User: The target is DNA-directed RNA polymerase subunit Rpo4 from Ferroplasmaceae.

Target sequence: MKITYKTNNEVFNMLSNVEERTPSENDTLAYVEKFLKYDKDADLKQIYNDISKVHKLPREAIVKIIDIKPSSTEELMAILNSYNVAADNKVLDSILDILRVL

Starting minibinder: QSIKDAFDEAKKKSDKETRKVLDDTEKIVESIGDPEIDKYVKQILPLIPKLGKAAAVALKMALLLNGNYNILIIELKQFVKSLEEEVAALNQ

In silico complex, binder last:
Amino acid sequence: MKITYKTNNEVFNMLSNVEERTPSENDTLAYVEKFLKYDKDADLKQIYNDISKVHKLPREAIVKIIDIKPSSTEELMAILNSYNVAADNKVLDSILDILRVL
Amino acid sequence: QSIKDAFDEAKKKSDKETRKVLDDTEKIVESIGDPEIDKYVKQILPLIPKLGKAAAVALKMALLLNGNYNILIIELKQFVKSLEEEVAALNQ
């Protein structure tokens, strides 16, 4: 059971504040920094909440949708399929519209 | 161009620390053995010497963290575009 999932933005902010990082933490920081799709100080809680209202999704799936920022129904479907989530085109379009606000 | 040749060329143009990361990355790519992944990795490799160790680490971590094939393809495609933009910005 997953207790907490963090977006790339949250991980970036956490690791940036660590005074003496381990090699593993430095590797993670390099990854999340290169894969940020939103301003480093963006508060993505509203986007998370909006997506959670459109469809029943595991927390980890919503975080992955935010982190990838899919731009097409094909990309979004690939993410949902990896979490065994079915969604019709209306749900897919709603999620994509939410992501486009940013 | 073979994936091996692309790695050899990127290593040749890179400093020692980046080469170590590329050695690890090459082993992962070879273990996957997928032509579509190779295609995107070949597009990323020439950009790494221009961007340094952080780009190489990000590639390695993307390959390790994304066990789902379709998600990995999405991430690699996006990474190509992101790195090309970063290199273009250096030329400004």
């Amino acid at each position: 059971m997953k207790i907490t999932y963090k977006t790339n933005n949250e991980v970036f902010n956490m690791l940036s504040n660590v005074e003496e990082r381990t090699p593993s933490e430095n590797d993670t920081l390099a990854y999340v920094e290169k894969f940020l799709k939103y301003d480093k100080d963006a508060d993505l809680k509203q986007i998370y909440n909006d997506i959670s209202k459109v469809h029943k999704l595991p927390r980890e799936a919503i975080v992955k949708i935010i982190d990838i920022k899919p731009s097409s129904t094909e990309e979004l479907m690939a993410i949902l399929n990896s979490y065994n989530v079915a969604a019709d085109n209306k749900v897919l379009d709603s999620i994509l519209d939410i992501l486009r606000v940013l | 161009q073979s994936i091996k040749d692309a790695f050899d060329e990127a290593k040749k143009k890179s400093d020692k620390e980046t080469r170590k990361v590329l050695d690890d990355t090459e082993k992962i790519v070879e273990s996957i053995g997928d032509p579509e992944i190779d295609k995107y990795v070949k597009q990323i490799l020439p950009l790494i010497p221009k961007l340094g160790k952080a780009a190489a680490v990000a590639l390695k971590m993307a390959l390790l963290l994304n066990g789902n094939y379709n998600i990995l393809i999405i991430e690699l495609k996006q990474f190509v575009k992101s790195l090309e933009e970063e290199v273009a910005a250096l030329n400004q």

All structures and outcomes here are computed predictions, not laboratory measurements.

What happens on changing the binder's alanine 54 to aspartate, valine 57 to isoleucine and methionine 61 to glutamine?

Reply: Computed binding drops sharply, so the starting design remains the parent. On helix 4, Val57 rests against target Asp27 and Ala30, Met61 meets target Asp27 and Tyr31, and Ala54 is peripheral. The variant cannot be placed reliably. Polar glutamine may cover the tyrosine ring poorly, though its effect is not isolated.

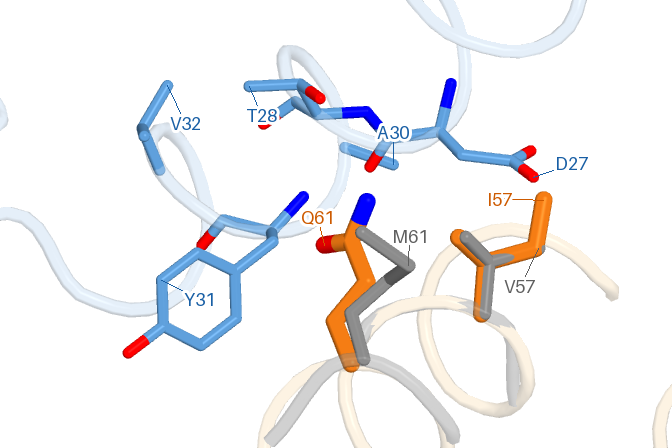
Methionine 61 to glutamine and valine 57 to isoleucine, overlaid on the parent's pose, with old side chains gray, new ones orange and target Asp27, Ala30, Tyr31 and neighbours blue. Dashes in these pictures mark polar contacts in a single prediction; the description keeps to bonds found in a majority of the models.

User: What about alanine 55 to arginine with phenylalanine 79 to leucine?

Reply: A large predicted loss, and the parent stays. Phe79 on helix 5 lies against target Lys34 and Phe35, while Ala55 grazes that lysine. No dependable complex emerges. Leucine may weaken the aromatic packing, and arginine could repel the lysine.

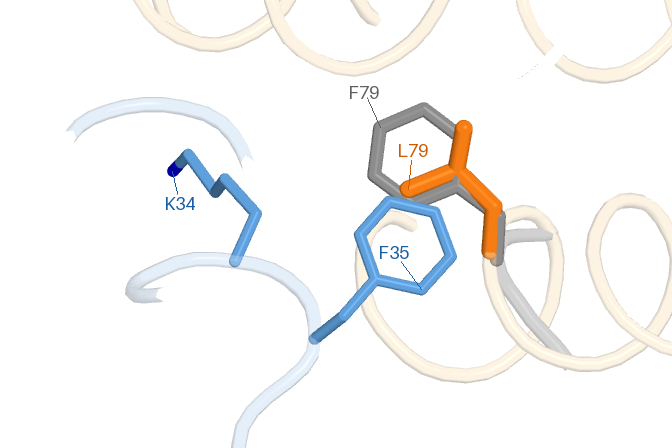
Phenylalanine 79 to leucine, overlaid on the parent's pose beside target Lys34 and Phe35.

User: And isoleucine 3 to leucine, arginine 19 to lysine and valine 21 to alanine?

Reply: This variant is more likely to bind, by the model, and becomes the parent. These positions on helices 1 and 2 make no consistent target contact before or after, so contacts do not explain the gain.

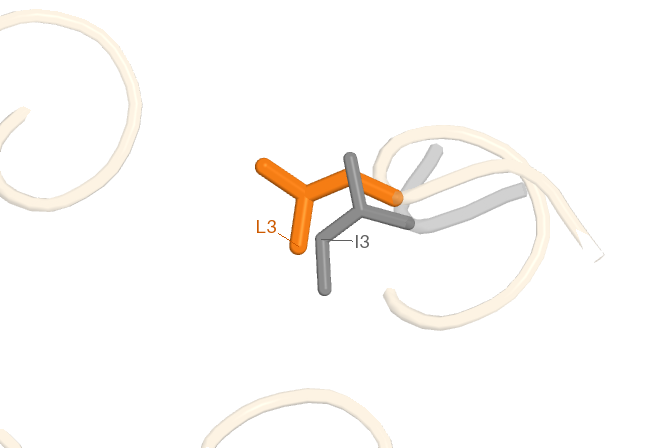
Isoleucine 3 to leucine, with no target residue near enough to draw.

User: How does asparagine 66 to methionine fare with phenylalanine 79 to valine?

Reply: The modelled interface deteriorates severely, and both are dropped. The binder's loop residue Asn66 only brushes target Tyr31 and Lys64, whereas Phe79 sits against target Lys34 and Phe35. Valine may be too short to replace the ring, but the variant's placement is uncertain.

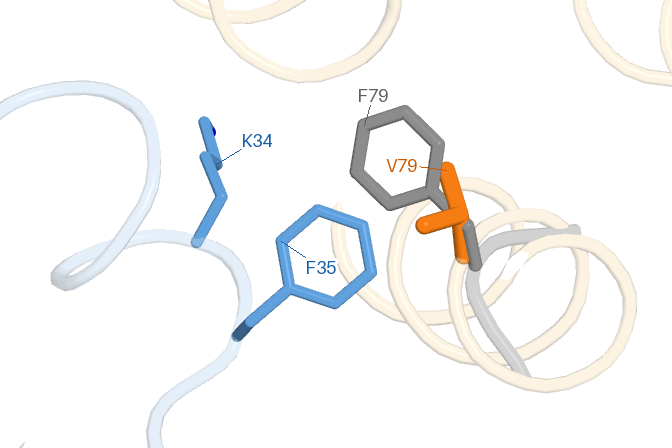
Phenylalanine 79 to valine, overlaid on the parent's pose near target Lys34 and Phe35.

User: What follows from alanine 55 to tyrosine and leucine 59 to phenylalanine?

Reply: Computed binding goes up, and both helix 4 substitutions carry forward. Where Ala55 hardly reaches target Lys34, Tyr55 packs against it, although binder Glu86 loses its salt bridge to that lysine. An aromatic ring plausibly suits lysine's long hydrocarbon stem. Position 59 has no steady target contact either way, but could contribute indirectly.

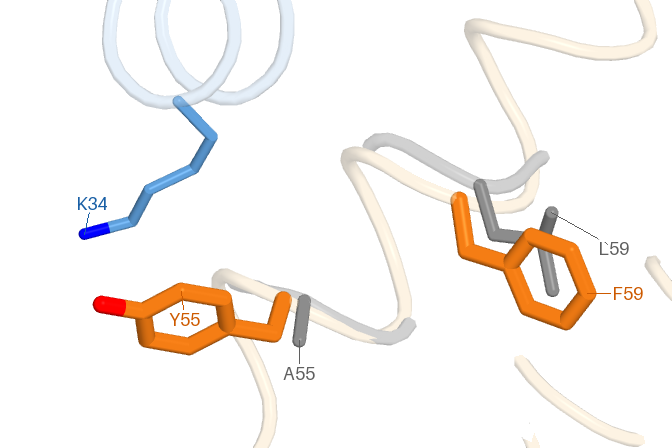
Alanine 55 to tyrosine and leucine 59 to phenylalanine, with target Lys34.

User: What about alanine 54 to glutamine, alanine 62 to isoleucine and isoleucine 71 to serine?

Reply: A heavy predicted loss leaves the parent in place. Ala62 nestles against target Tyr31 and Phe35, Ile71 meets target Lys64, and Ala54 sits at the rim. With no reliable arrangement for the variant, crowding at 62 and lost hydrophobic contact at 71 are only possibilities.

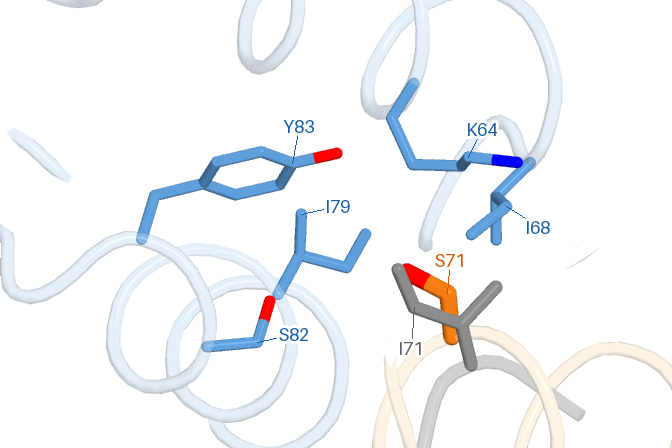
Isoleucine 71 to serine, among target Lys64, Ile68, Ile79, Ser82 and Tyr83.

User: And returning alanine 21 to valine, along with methionine 61 to phenylalanine?

Reply: Computed binding falls steeply, so neither is kept. Position 21 still has no steady target contact, and Phe61 meets target Asp27 and Tyr31 as methionine does. Binder Ala58 gains contact with target Phe35, but binder Lys60 loses its salt bridge to target Asp27. The rigid ring may shift helix 4, though the reversal at 21 could also matter.

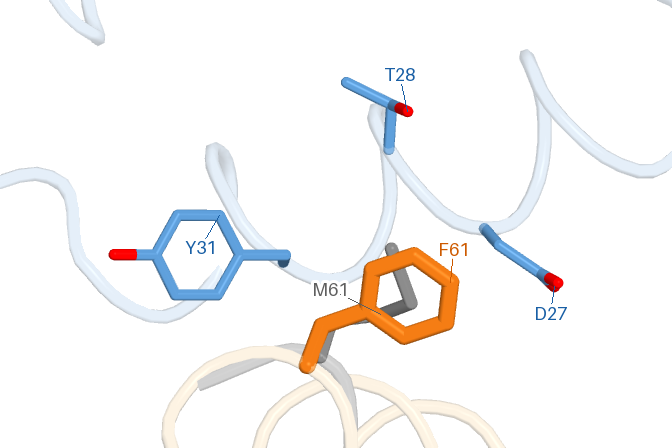
Methionine 61 to phenylalanine, beside target Asp27, Thr28 and Tyr31.

User: What do tyrosine 55 to leucine and leucine 65 to arginine do?

Reply: The variant is far less likely to bind, by the model, and is set aside. Leu55 still touches target Lys34, Arg65 still touches target Tyr31, and binder Glu86 regains its salt bridge, so the contacts offer little explanation. Putting a charge where leucine covers the tyrosine may be costly.

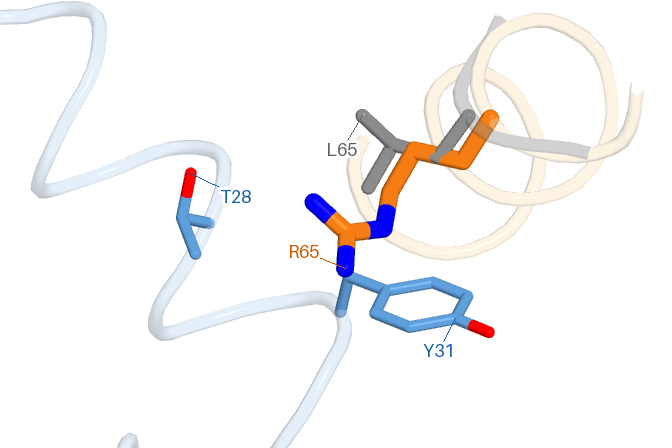
Leucine 65 to arginine, near target Thr28 and Tyr31.

User: How about alanine 54 to aspartate with leucine 63 to phenylalanine?

Reply: The modelled interface improves, making this the parent. Asp54, like alanine, only skims target Ala30 and Lys34, and neither residue at 63 makes steady target contact. Binder Ile71 takes over from binder Glu75 in touching target Ile68. Attraction between aspartate and the lysine is conceivable, but no salt bridge appears. Asp54's presence here suggests the first variant's loss owes more to positions 57 or 61.

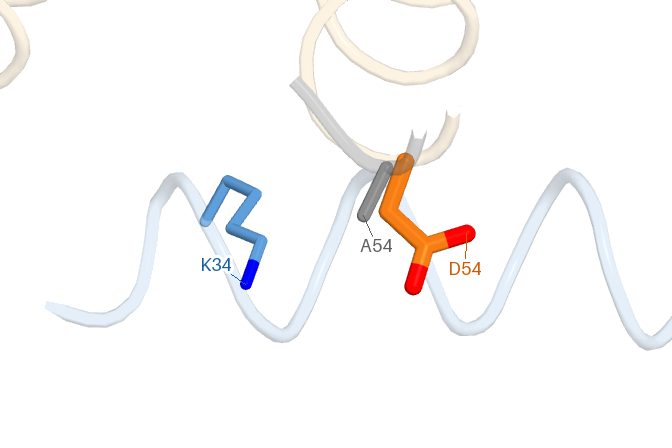
Alanine 54 to aspartate, beside target Lys34.

User: What happens with valine 57 to leucine and alanine 62 to threonine?

Reply: Computed binding goes far down, and the parent stands. Val57 fits against target Asp27 and Ala30, and Ala62 against target Tyr31 and Phe35. Both replacements are larger and might push helix 4 away, though the variant yields no trustworthy complex to confirm this.

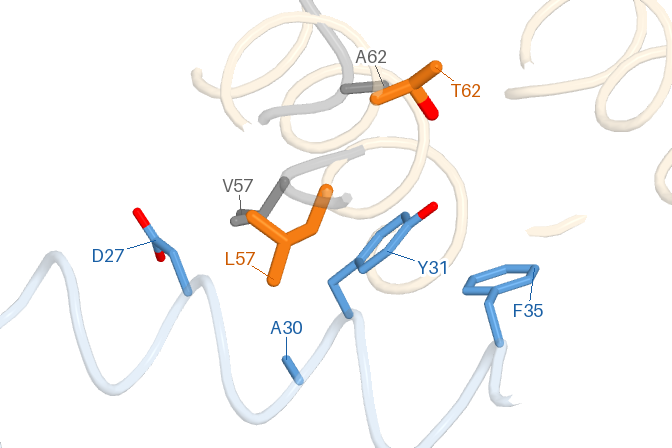
Valine 57 to leucine and alanine 62 to threonine, with target Asp27, Ala30, Tyr31 and Phe35.

User: And glutamine 78 to aspartate with phenylalanine 79 to methionine?

Reply: The predicted loss is large, and both are discarded. Gln78 hydrogen-bonds to target Lys37 and the backbone of target Ile68, while Phe79 meets target Phe35. The new contacts are uncertain. Aspartate is shorter and lacks glutamine's hydrogen-bond donor, so it probably cannot serve both partners, and methionine gives up the ring.

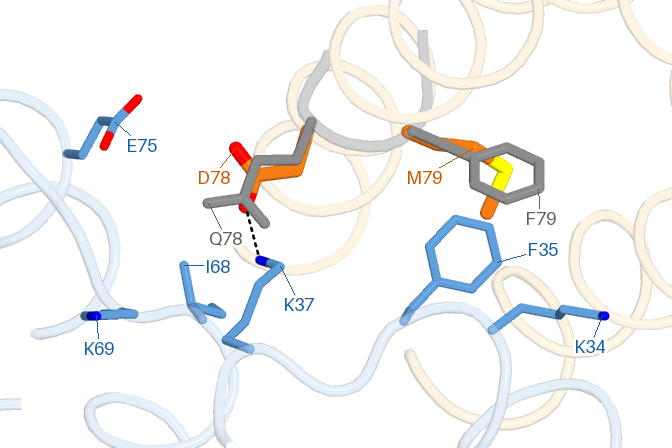
Glutamine 78 to aspartate and phenylalanine 79 to methionine, near target Phe35, Lys37 and Ile68.

User: What about aspartate 54 to glutamate and glutamine 78 to serine?

Reply: The modelled interface deteriorates greatly, so the parent is unchanged. Glu54 stays peripheral, while Ser78 loses glutamine's hydrogen bonds and scarcely reaches target Lys37. Binder Glu75 loses its bond to target Tyr31 and replaces binder Ile71 against target Ile68. Binder Tyr55 gains a hydrogen bond to target Lys34, apparently too little to offset the broken helix 5 network.

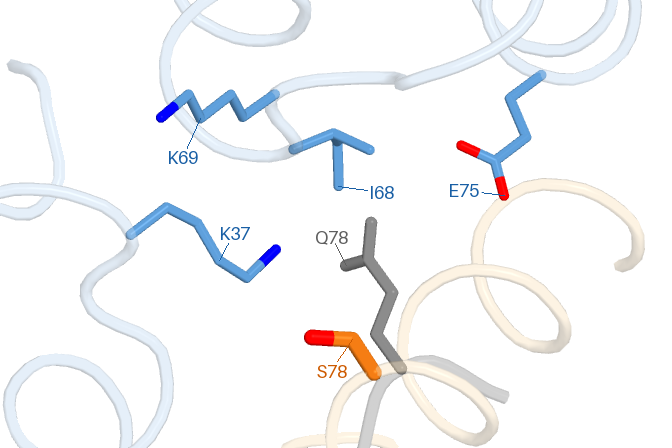
Glutamine 78 to serine, with target Lys37, Ile68, Lys69 and Glu75.

User: How do alanine 58 to aspartate, alanine 62 to glutamate and phenylalanine 79 to isoleucine fare?

Reply: Computed binding plunges, and none carries forward. In the parent, Ala58 touches target Lys34, Ala62 touches target Tyr31 and Phe35, and Phe79 shares that phenylalanine. The variant has no convincing placement. Acids replacing the alanines would probably be cramped and cut off from water.

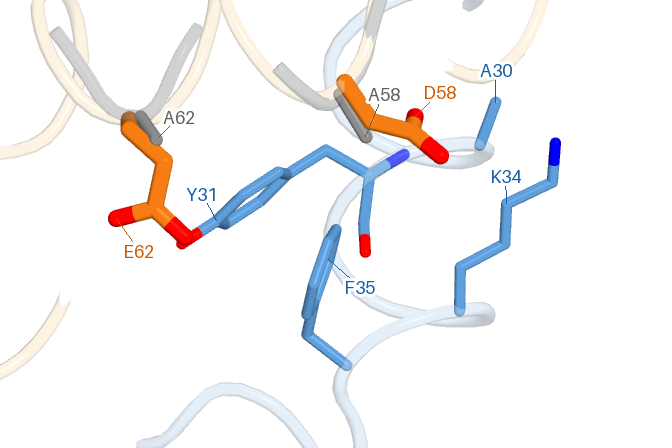
Alanine 58 to aspartate and alanine 62 to glutamate, facing target Ala30, Tyr31, Lys34 and Phe35.

User: What of the binder's glutamate 75 to serine and glutamine 78 to arginine?

Reply: By the model, binding is much less likely, and the parent stays. Binder Glu75 hydrogen-bonds to target Tyr31 and leans on target Phe35, which serine may be too short to do. Arginine could be repelled by target Lys37, Gln78's partner. Both ideas are tentative, since the variant's position is unresolved.

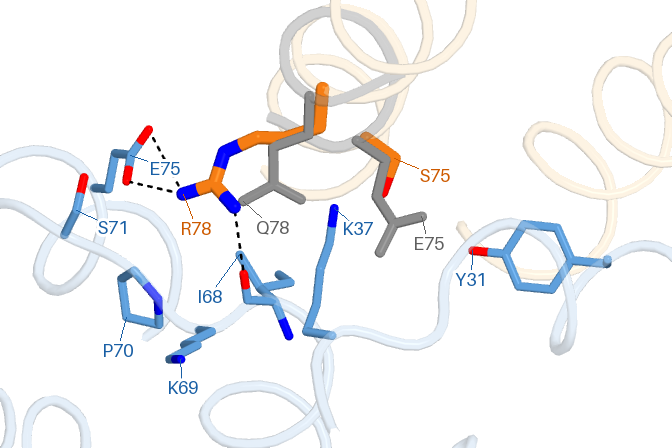
Glutamine 78 to arginine and glutamate 75 to serine, near target Tyr31, Lys37 and Ile68.

User: And isoleucine 71 to phenylalanine with phenylalanine 79 to glutamate?

Reply: A large predicted loss, so neither is adopted. Phe71 keeps isoleucine's contacts with target Lys64 and Ile68 and adds target Ile79, Ser82 and Tyr83, while binder Gln78 gains a hydrogen bond to target Glu75. Glu79 still touches target Phe35, but that ring loses binder Ala62 and Glu75 as it gains binder Ala58. A charge beside the ring may outweigh the wider contact elsewhere.

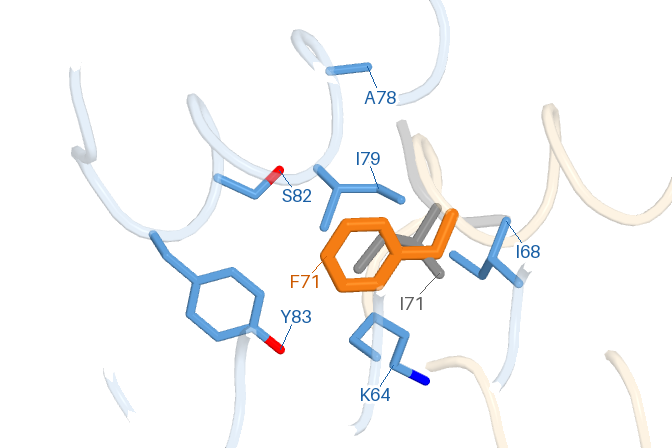
Isoleucine 71 to phenylalanine, among target Lys64, Ile68, Ile79, Ser82 and Tyr83.

User: What does methionine 61 to phenylalanine do alongside glutamine 78 to serine?

Reply: Computed binding goes down sharply, and the parent is retained. Phe61 keeps contact with target Asp27 and Tyr31, but Ser78 again forfeits glutamine's hydrogen bonds. Binder Ala62 also leaves target Tyr31, while binder Asp54 settles against target Ala30. Each substitution appears in an earlier loss, yet neither is tested alone.

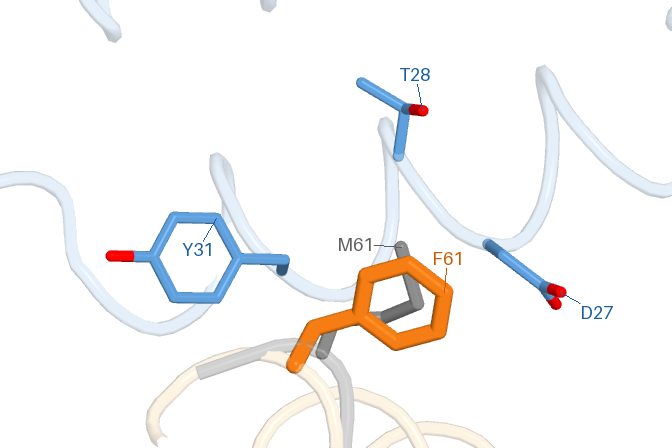
Methionine 61 to phenylalanine, with target Asp27, Thr28 and Tyr31.

User: How about alanine 58 to valine and asparagine 66 to leucine?

Reply: The modelled interface deteriorates badly, and both are dropped. Ala58 lies against target Lys34, and in this parent Asn66 hydrogen-bonds to target Tyr31. No reliable complex is predicted. Branched valine may crowd the target helix, and leucine's side chain cannot make that bond.

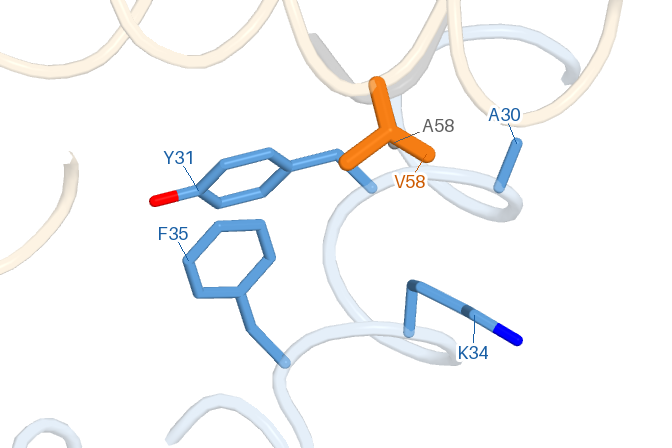
Alanine 58 to valine, beside target Ala30, Tyr31, Lys34 and Phe35.

User: Which design is best overall, and what does this target want?

Reply: The best is the variant that introduces Asp54 and Phe63, inheriting Leu3, Lys19, Ala21, Tyr55 and Phe59. Its computed binding is far above that of the start, and its interface is confidently predicted.

Final sequence: QSLKDAFDEAKKKSDKETKKALDDTEKIVESIGDPEIDKYVKQILPLIPKLGKDYAVAFKMAFLLNGNYNILIIELKQFVKSLEEEVAALNQ

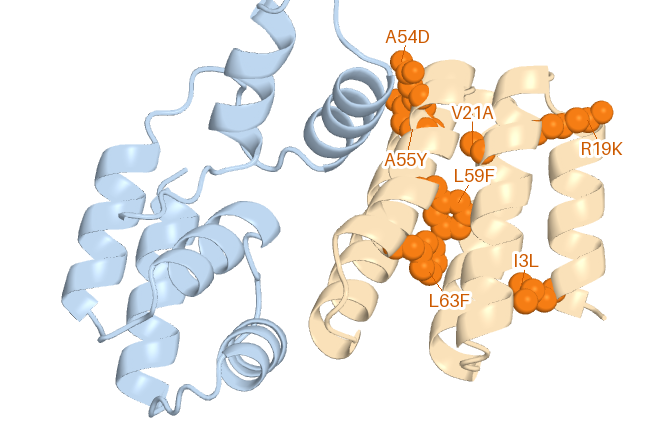
The whole final complex, with the target pale blue, the binder pale orange and side chains that differ from the start as orange spheres.

The predictions favor close, largely nonpolar packing around target Tyr31 and Phe35. On binder helix 4, that means small alanines at 58 and 62, compact Val57, flexible Met61 and hydrophobic Leu65, with Tyr55 against target Lys34. On helix 5, aromatic Phe79 meets target Phe35, Ile71 meets target Lys64 and Ile68, and Ile74 meets target Glu75.

They also favor polar side chains with enough reach: binder Asn66 and Glu75 bond to target Tyr31, and Gln78 links target Lys37 with the backbone of target Ile68.

The predicted gains come from substitutions at the rim or away from the target, leaving these central residues intact. Because substitutions come in groups, individual blame is uncertain, but the predictions argue against bulk or charge at binder positions 58 and 62, charge at 65, and replacing Met61, Gln78 or Phe79.